# Reading the interface between a minibinder and an ATPase

The starting design is a 78-residue minibinder with a short strand and two helices. Its strand pairs with an exposed strand of the target, while its helices rest against the target's first and last helices. The target is an ATPase from Anaerovibrio lipolyticus, possibly just one domain of it.

Target sequence: MENVIFLELLRRWGEVYVGKVDNLEVDFVAVQNGEPCYYQVAYTVIDDDGSILKRELAPLKRIKDYNKRFLITMDLAPKMSHDGITQIYALDWLMSGRS

Starting design: GKEKIEFKKIKITFKTFIKILNFLLKLYKKVKYNKDLRFFIIFFLQELIDEVDSNPDLSPDEANEVKEMITDVLKEVQ

Computed backbone of the complex, before any changes:
Amino acid sequence: MENVIFLELLRRWGEVYVGKVDNLEVDFVAVQNGEPCYYQVAYTVIDDDGSILKRELAPLKRIKDYNKRFLITMDLAPKMSHDGITQIYALDWLMSGRS
Amino acid sequence: GKEKIEFKKIKITFKTFIKILNFLLKLYKKVKYNKDLRFFIIFFLQELIDEVDSNPDLSPDEANEVKEMITDVLKEVQ
């Protein structure tokens, strides 16, 4: 899953990196014209205590700029926001770039 | 560090392509009756051939094996 998201990001933006902030890893940083956009990718963030969701959001919350931040999952749910971080269903995200 | 983010380059290896193909086959079996998603998988696989040809991290033998696998998957999903 993450490797498909990576290649689709590369196709859309041309530059994609792994990000590191403090001791935390940001799965992907897509860059165009020097402007980054940040992505976390997980198959699911649903668990009994919300610990997966907290872990996935933590690197994105650490970044102090105003660039867009996304969490992409296979969880079938409406598009939603976590304090300015947009969660989106992976197949909806993939199709939105090719419609 | 505080707010400064470091960027690290990503390599696309032979294992990366195998993981992609396995995921796309799994996805195809789930969504093959959705015309738009099936079409996305076909186009993604066609573009993946170009990524193999341009990839500096693959040996010639690895590139040929991956392209053969992509072609076989394309035959199955078309």

All structures and binding outcomes here are computed, not measured. Each step makes replacements in the running best and is compared with it.

## I12L, K19L and F23Y

What do I12L, K19L and F23Y do to complex formation? It is predicted to be strongly disfavoured, so the starting design stays. Binder I12 normally packs against target F6 and L7, K19 grazes target N3, and F23 covers target M1 and V4. The variant has no reliable pose, leaving the cause unresolved.

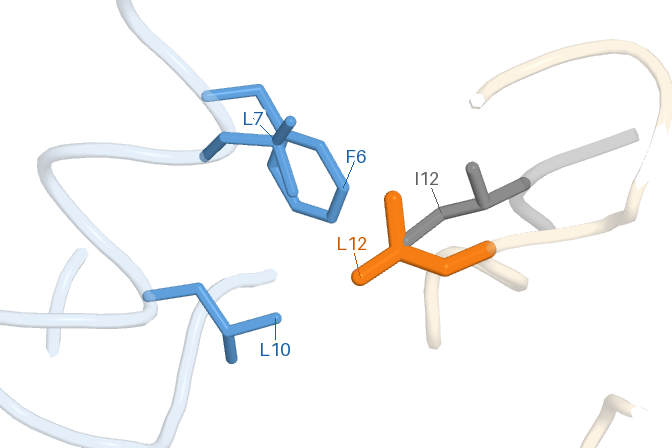
I12L beside target F6, L7 and L10, with the old side chain gray, the new one orange and target residues blue. Only one of the repeated predictions is pictured each time, with dashes for its possible hydrogen bonds; a bond that most other predictions lack is treated as absent in the text.

## F23V, L37I and E51Q

What is the net effect of F23V, L37I and E51Q? A predicted loss in binding, so none is kept. V23 scarcely reaches target M1 and V4, I37 keeps target L91 but loses M95, and Q51 only brushes target L7, where E51 packed. Thinner packing across both binder helices is a plausible cause.

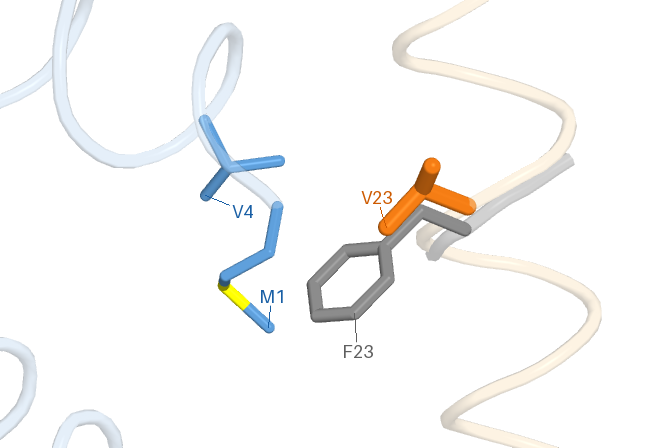
F23V beside target M1 and V4.

## I12L, T16Q and F23S

How would you characterise the impact of I12L, T16Q and F23S? The modelled bound state is greatly destabilised, and the set is dropped. The original residues pack along the start of the target, from M1 to L7, but the variant cannot be placed with confidence. Sharing I12L with the first step makes that replacement a suspect, without isolating it.

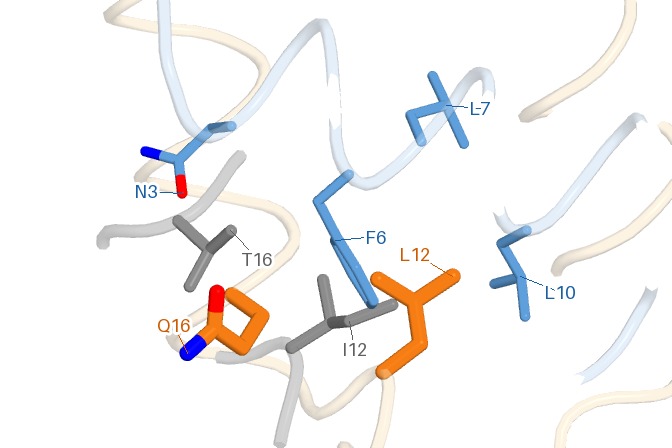
I12L and T16Q beside target N3, F6, L7 and L10.

## L27D

How does L27D look for binding? Very poor: predicted binding deteriorates sharply, and leucine stays. Binder L27, in the first helix, packs against target L91, whereas the variant has no dependable pose. A short, charged aspartate probably suits this oily spot badly.

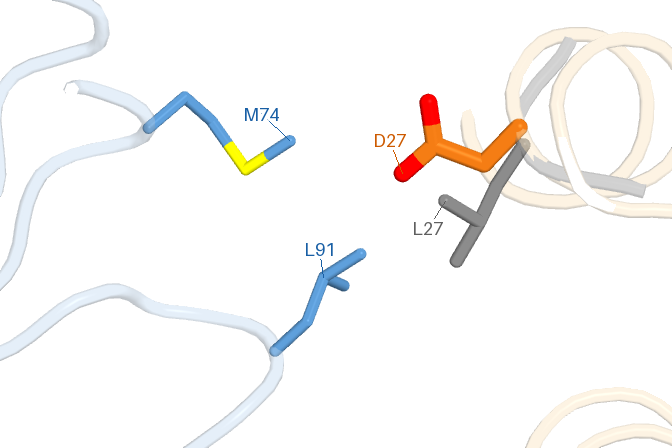
L27D, laid onto the earlier design's pose, near target M74 and L91.

## I5V and K8R

What happens to complex formation with I5V and K8R? It is predicted to be favoured, and both enter the running best. V5 keeps isoleucine's contacts with target Y38 and I63 and adds G19 and V21. On the binder strand, K8 sat near the like charge of target K20. R8 preserves the backbone hydrogen bond to target V18, packs against it, and forms a salt bridge with target E25. Binder G1 and K2 also gain hydrogen bonds. Either replacement could be responsible.

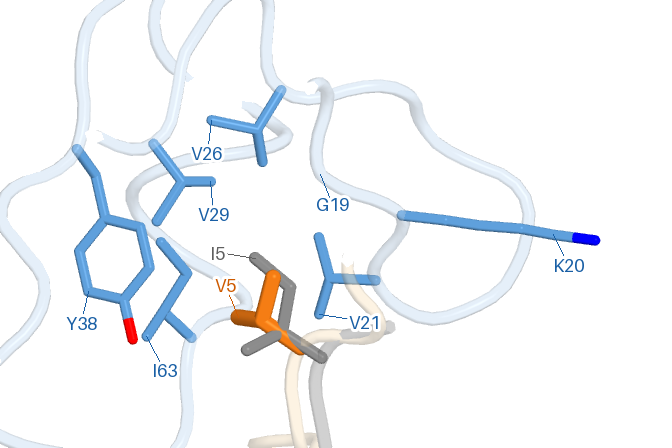
I5V among target G19, V21, Y38 and I63.

## L37F

What is the net effect of L37F? Essentially none is predicted, so leucine stays. This position in the binder's second helix packs against target L91 and M95 with either side chain, suggesting room for a larger hydrophobe. The new hydrogen bonds from binder G1 and K2 disappear at no evident cost.

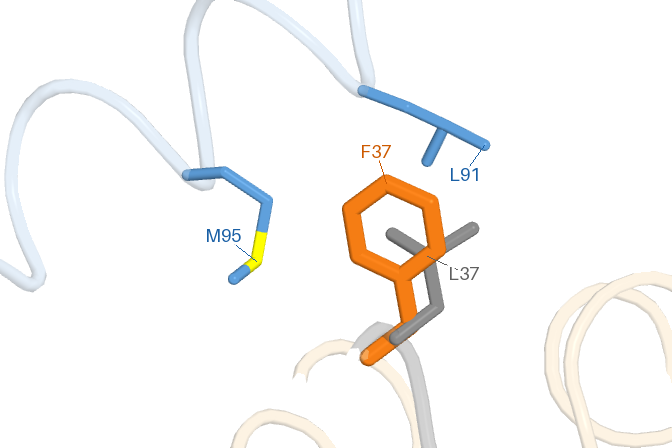
L37F beside target L91 and M95.

## T16S

How does T16S affect the bound state? It is about as stable in the model, and threonine stays. Without the methyl group, packing against target N3 fades to a light touch, so that contact probably contributes little.

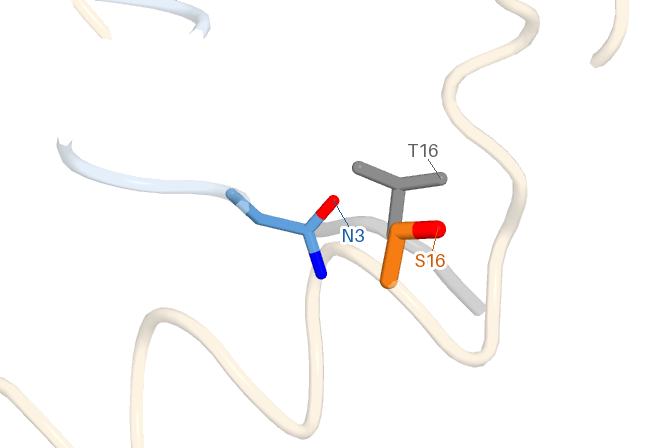
T16S beside target N3.

## K2I, E6I and F23S

How do K2I, E6I and F23S look for binding? Very poor, with a large predicted drop, so none is kept. I2 loses lysine's hydrogen bond to target K61, and binder E3 loses its backbone bonds to target R62 and K64. I6 still pairs with target K20 through its backbone. S23 trades packing on target M1 and V4 for a hydrogen bond to N3. The loosened binder tip may matter, but the causes are entangled.

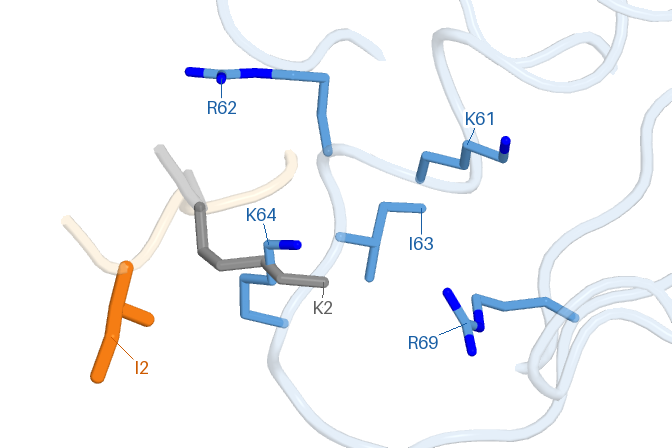
K2I beside target K61, R62, I63, K64 and R69.

## F40M

What does F40M do to complex formation? It is predicted to be favoured, and M40 joins the running best. Like phenylalanine, methionine packs against target L94 and M95, but here it also reaches target R98. Its flexible chain may fit the end of the target's last helix better than a rigid ring.

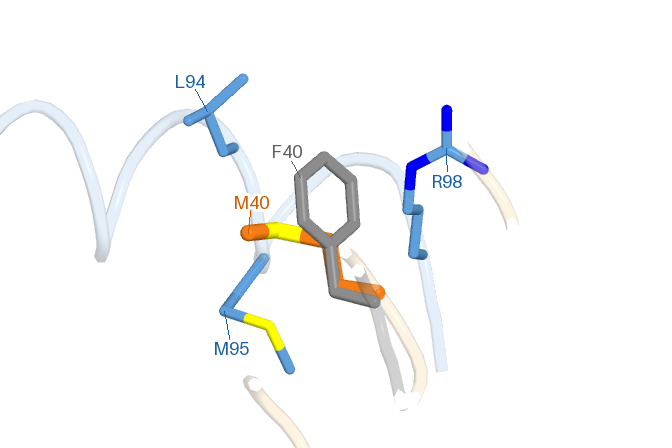
F40M beside target L94, M95 and R98.

## F7I, F23D and E47T

What is the net effect of F7I, F23D and E47T? A predicted gain in binding, and all three are carried forward. I7 retains the packing against target Y17 and V29. D23 exchanges packing on target M1 and V4 for hydrogen bonds to the backbone of M1 and N3 and to the N3 side chain. Aspartate often caps the start of a helix, where backbone NH groups lack partners. T47 gives up salt bridges with target R11 and R98, but escapes the like charge of target E8 and packs on R11. The cap is an attractive explanation, though it is not tested alone.

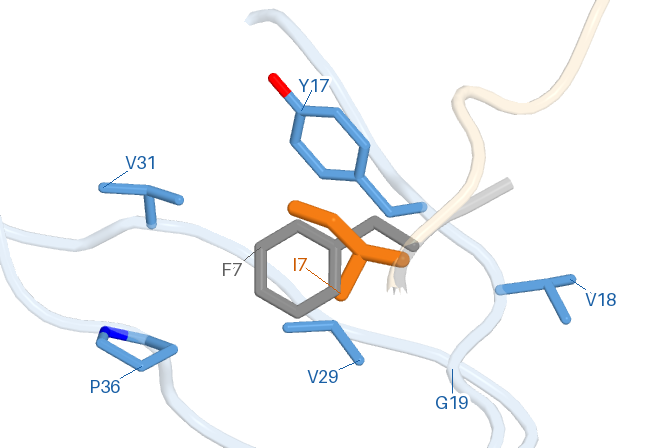
F7I beside target Y17 and V29.

## F44L

How would you characterise the impact of F44L? The modelled bound state is essentially unaltered, so phenylalanine stays. Leucine keeps contact with target L7 and E8 but lets go of V4 and L94. The ring's extra reach appears dispensable.

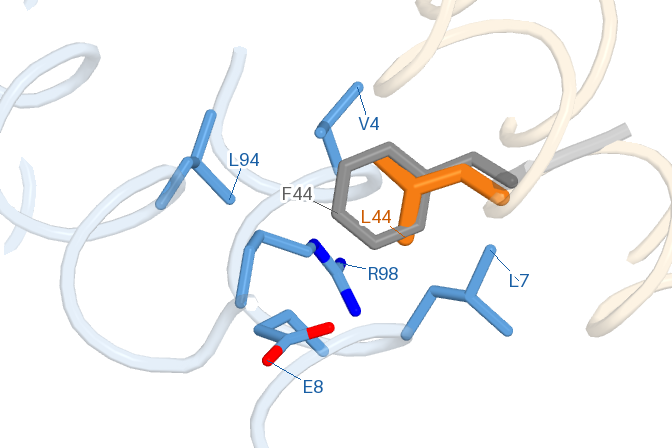
F44L among target V4, L7, E8 and L94.

## L37V

How does L37V look for binding? Very poor: predicted binding falls steeply, and leucine stays. L37 packs against target M95, whereas V37 loses it and only grazes target L91. Since phenylalanine is tolerated, valine is probably too short, and its branching near the backbone may also suit a helix less well.

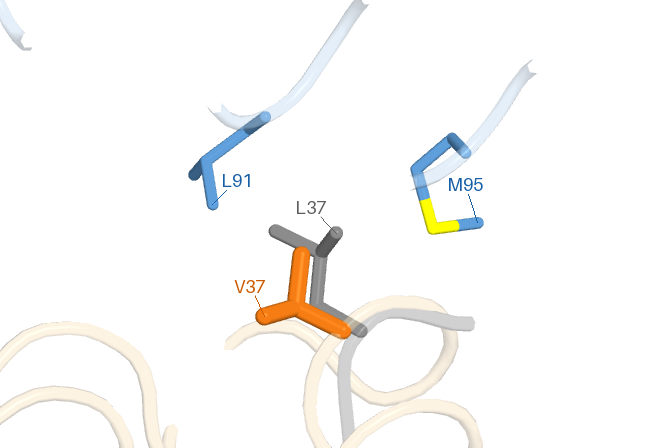
L37V beside target L91 and M95.

## K2Y, R8V and K9V

What happens to complex formation with K2Y, R8V and K9V? It is predicted to be strongly disfavoured, and the set is dropped. Binder K2 hydrogen-bonds to target K61, R8 pairs with target V18, and K9 forms a salt bridge with target E15. All three lose their positive charge, but without a trustworthy pose the damage cannot be located.

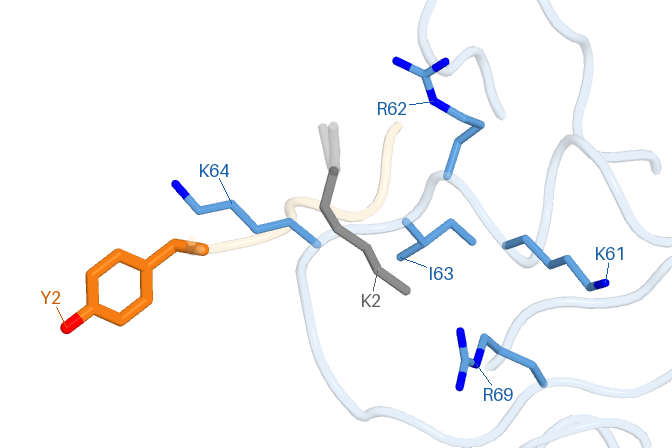
K2Y, laid onto the earlier design's pose, near target K61, R62, I63, K64 and R69.

## E3Q, R8H and D23K

What is the net effect of E3Q, R8H and D23K? A large predicted loss, so none is kept. Binder E3 and R8 make backbone bonds to the target, and D23 caps its first helix. No reliable pose emerges. Lysine cannot accept the hydrogen bonds that aspartate does, making D23K a plausible but unproven cause.

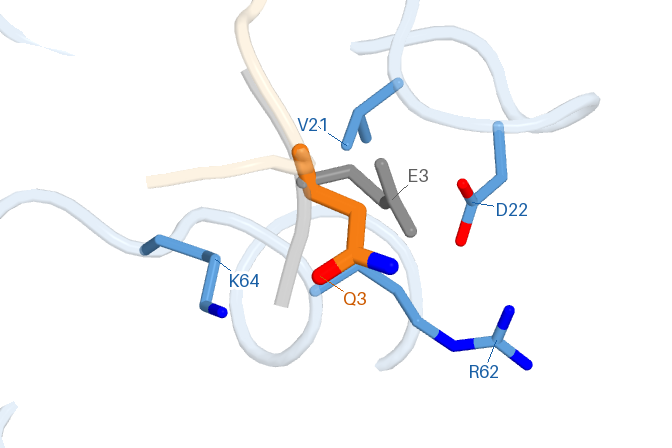
E3Q beside target V21, D22, R62 and K64.

## G1Y, I12Y and F44L

How do G1Y, I12Y and F44L affect the bound state? It is greatly destabilised in the model, and the running best stands. Y1 loses glycine's backbone bond to target R62, and binder K2 loses its hold on target K61 and I63. Y12 still packs against target F6 and L10, while L44 retains only target L7. F44L alone is neutral, so suspicion falls on the tyrosines or the combination.

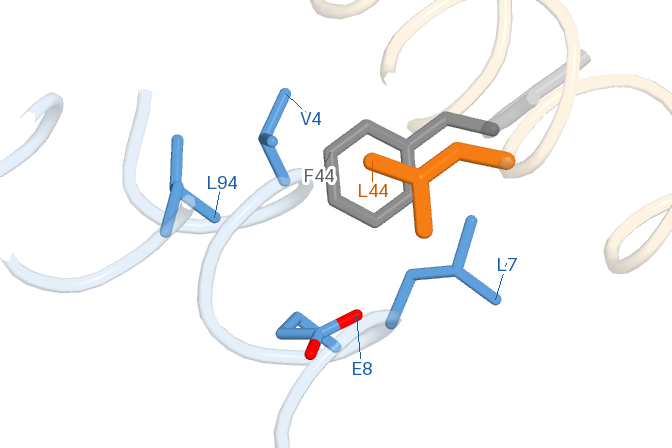
F44L among target V4, L7, E8 and L94.

## I10V, L24I and F44E

How do I10V, L24I and F44E look for binding? Promising: predicted binding improves, and all three enter the running best. V10 keeps target F6 and Y17 but loses V16, V18 and F28. I24 only skims target V4, where leucine packed. E44 abandons the ring's packing and sits near the like charge of target E8. Although binder L37 regains target L91, the contacts do not explain the gain.

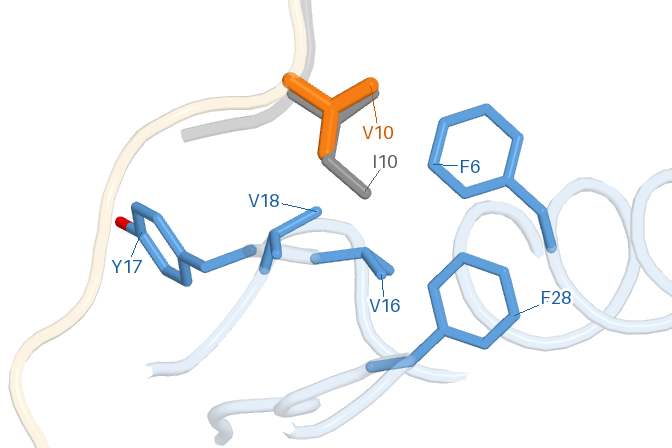
I10V among target F6, V16, Y17, V18 and F28.

## K2R, R8F and L37M

What do K2R, R8F and L37M do to complex formation? They are predicted to leave it about the same, and are not kept. R2 loses lysine's contacts and merely brushes target R62. F8 keeps the backbone bond to target V18 without the salt bridge to E25, and M37 holds target L91 but not M95. Those lost contacts seem dispensable, unless the replacements offset one another.

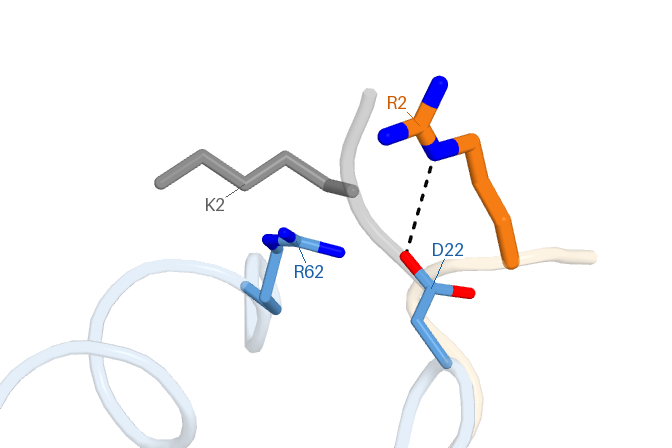
K2R, with the old binder laid onto the new pose, near target D22 and R62.

## I20L

What is the net effect of I20L? A predicted loss in binding, so isoleucine stays. Both isomers pack against target N3, F6 and L7, but with leucine, binder D23 loses its bonds to the target backbone and R8 loses its salt bridge. The different branching may shift how the binder's first helix sits.

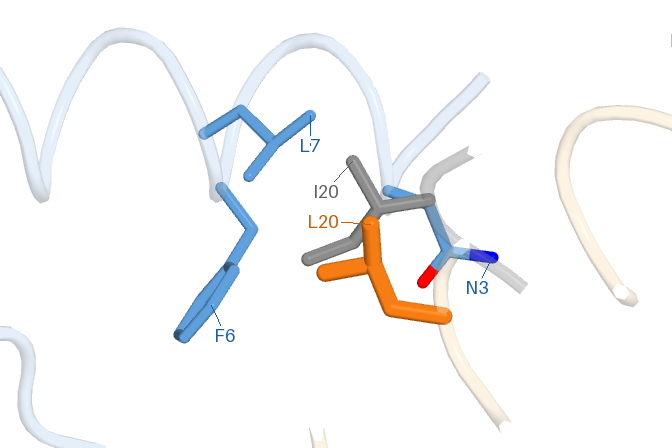
I20L beside target N3, F6 and L7.

## M40L and E44L

How would you characterise the impact of M40L and E44L? The modelled bound state is essentially unaltered, and neither is kept. L40 packs against target L94 and M95, as methionine does. L44 removes the like charge near target E8 and packs on target V4, an apparently better fit that brings no net predicted benefit.

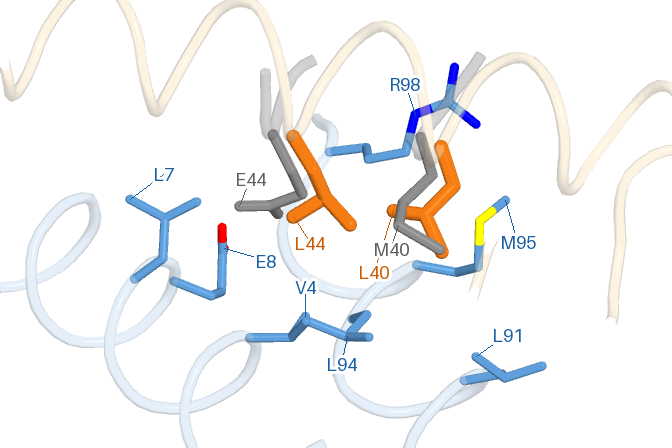
M40L and E44L near target V4, L7, E8, L94 and M95.

## The overall best design

The best design carries I5V, F7I, K8R, I10V, F23D, L24I, F40M, F44E and E47T. It has a confidently modelled interface and is predicted to bind far better than the start.

Final sequence: GKEKVEIRKVKITFKTFIKILNDILKLYKKVKYNKDLRFMIIFELQTLIDEVDSNPDLSPDEANEVKEMITDVLKEVQ

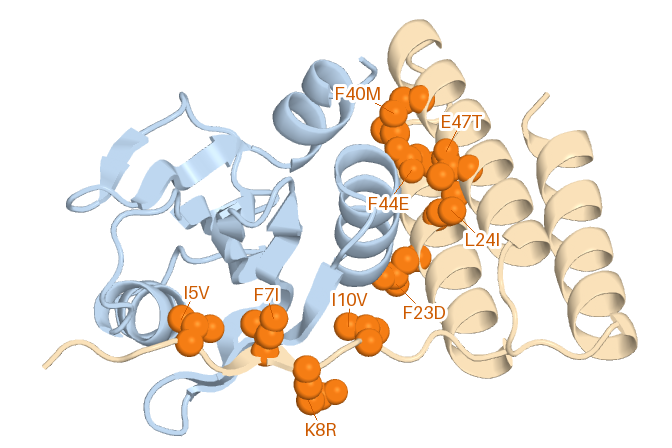
The final complex, with the target pale blue, the binder pale orange and side chains that differ from the start as orange spheres.

## What this target wants from a binder

The predictions favour backbone pairing of binder positions 6 and 8 with target K20 and V18, and of position 3 with target R62 and K64. Compact hydrophobes at binder positions 5, 7 and 10 suit the neighbouring surface, although each arrives alongside other replacements.

At the target's first helix, they favour binder I20 against F6 and L7, and designs with D23 capping the helix start. At its last helix, they favour binder L27 against L91, leucine or phenylalanine at 37, and a flexible hydrophobe such as methionine at 40 against L94 and M95. Binder position 44 appears permissive, and position 16 accepts threonine or serine.

The clearest things to avoid are L27D, L37V and I20L, each predicted to weaken binding on its own. Replacing binder I12 or putting lysine at 23 also deserves caution, though that evidence comes only from combined replacements.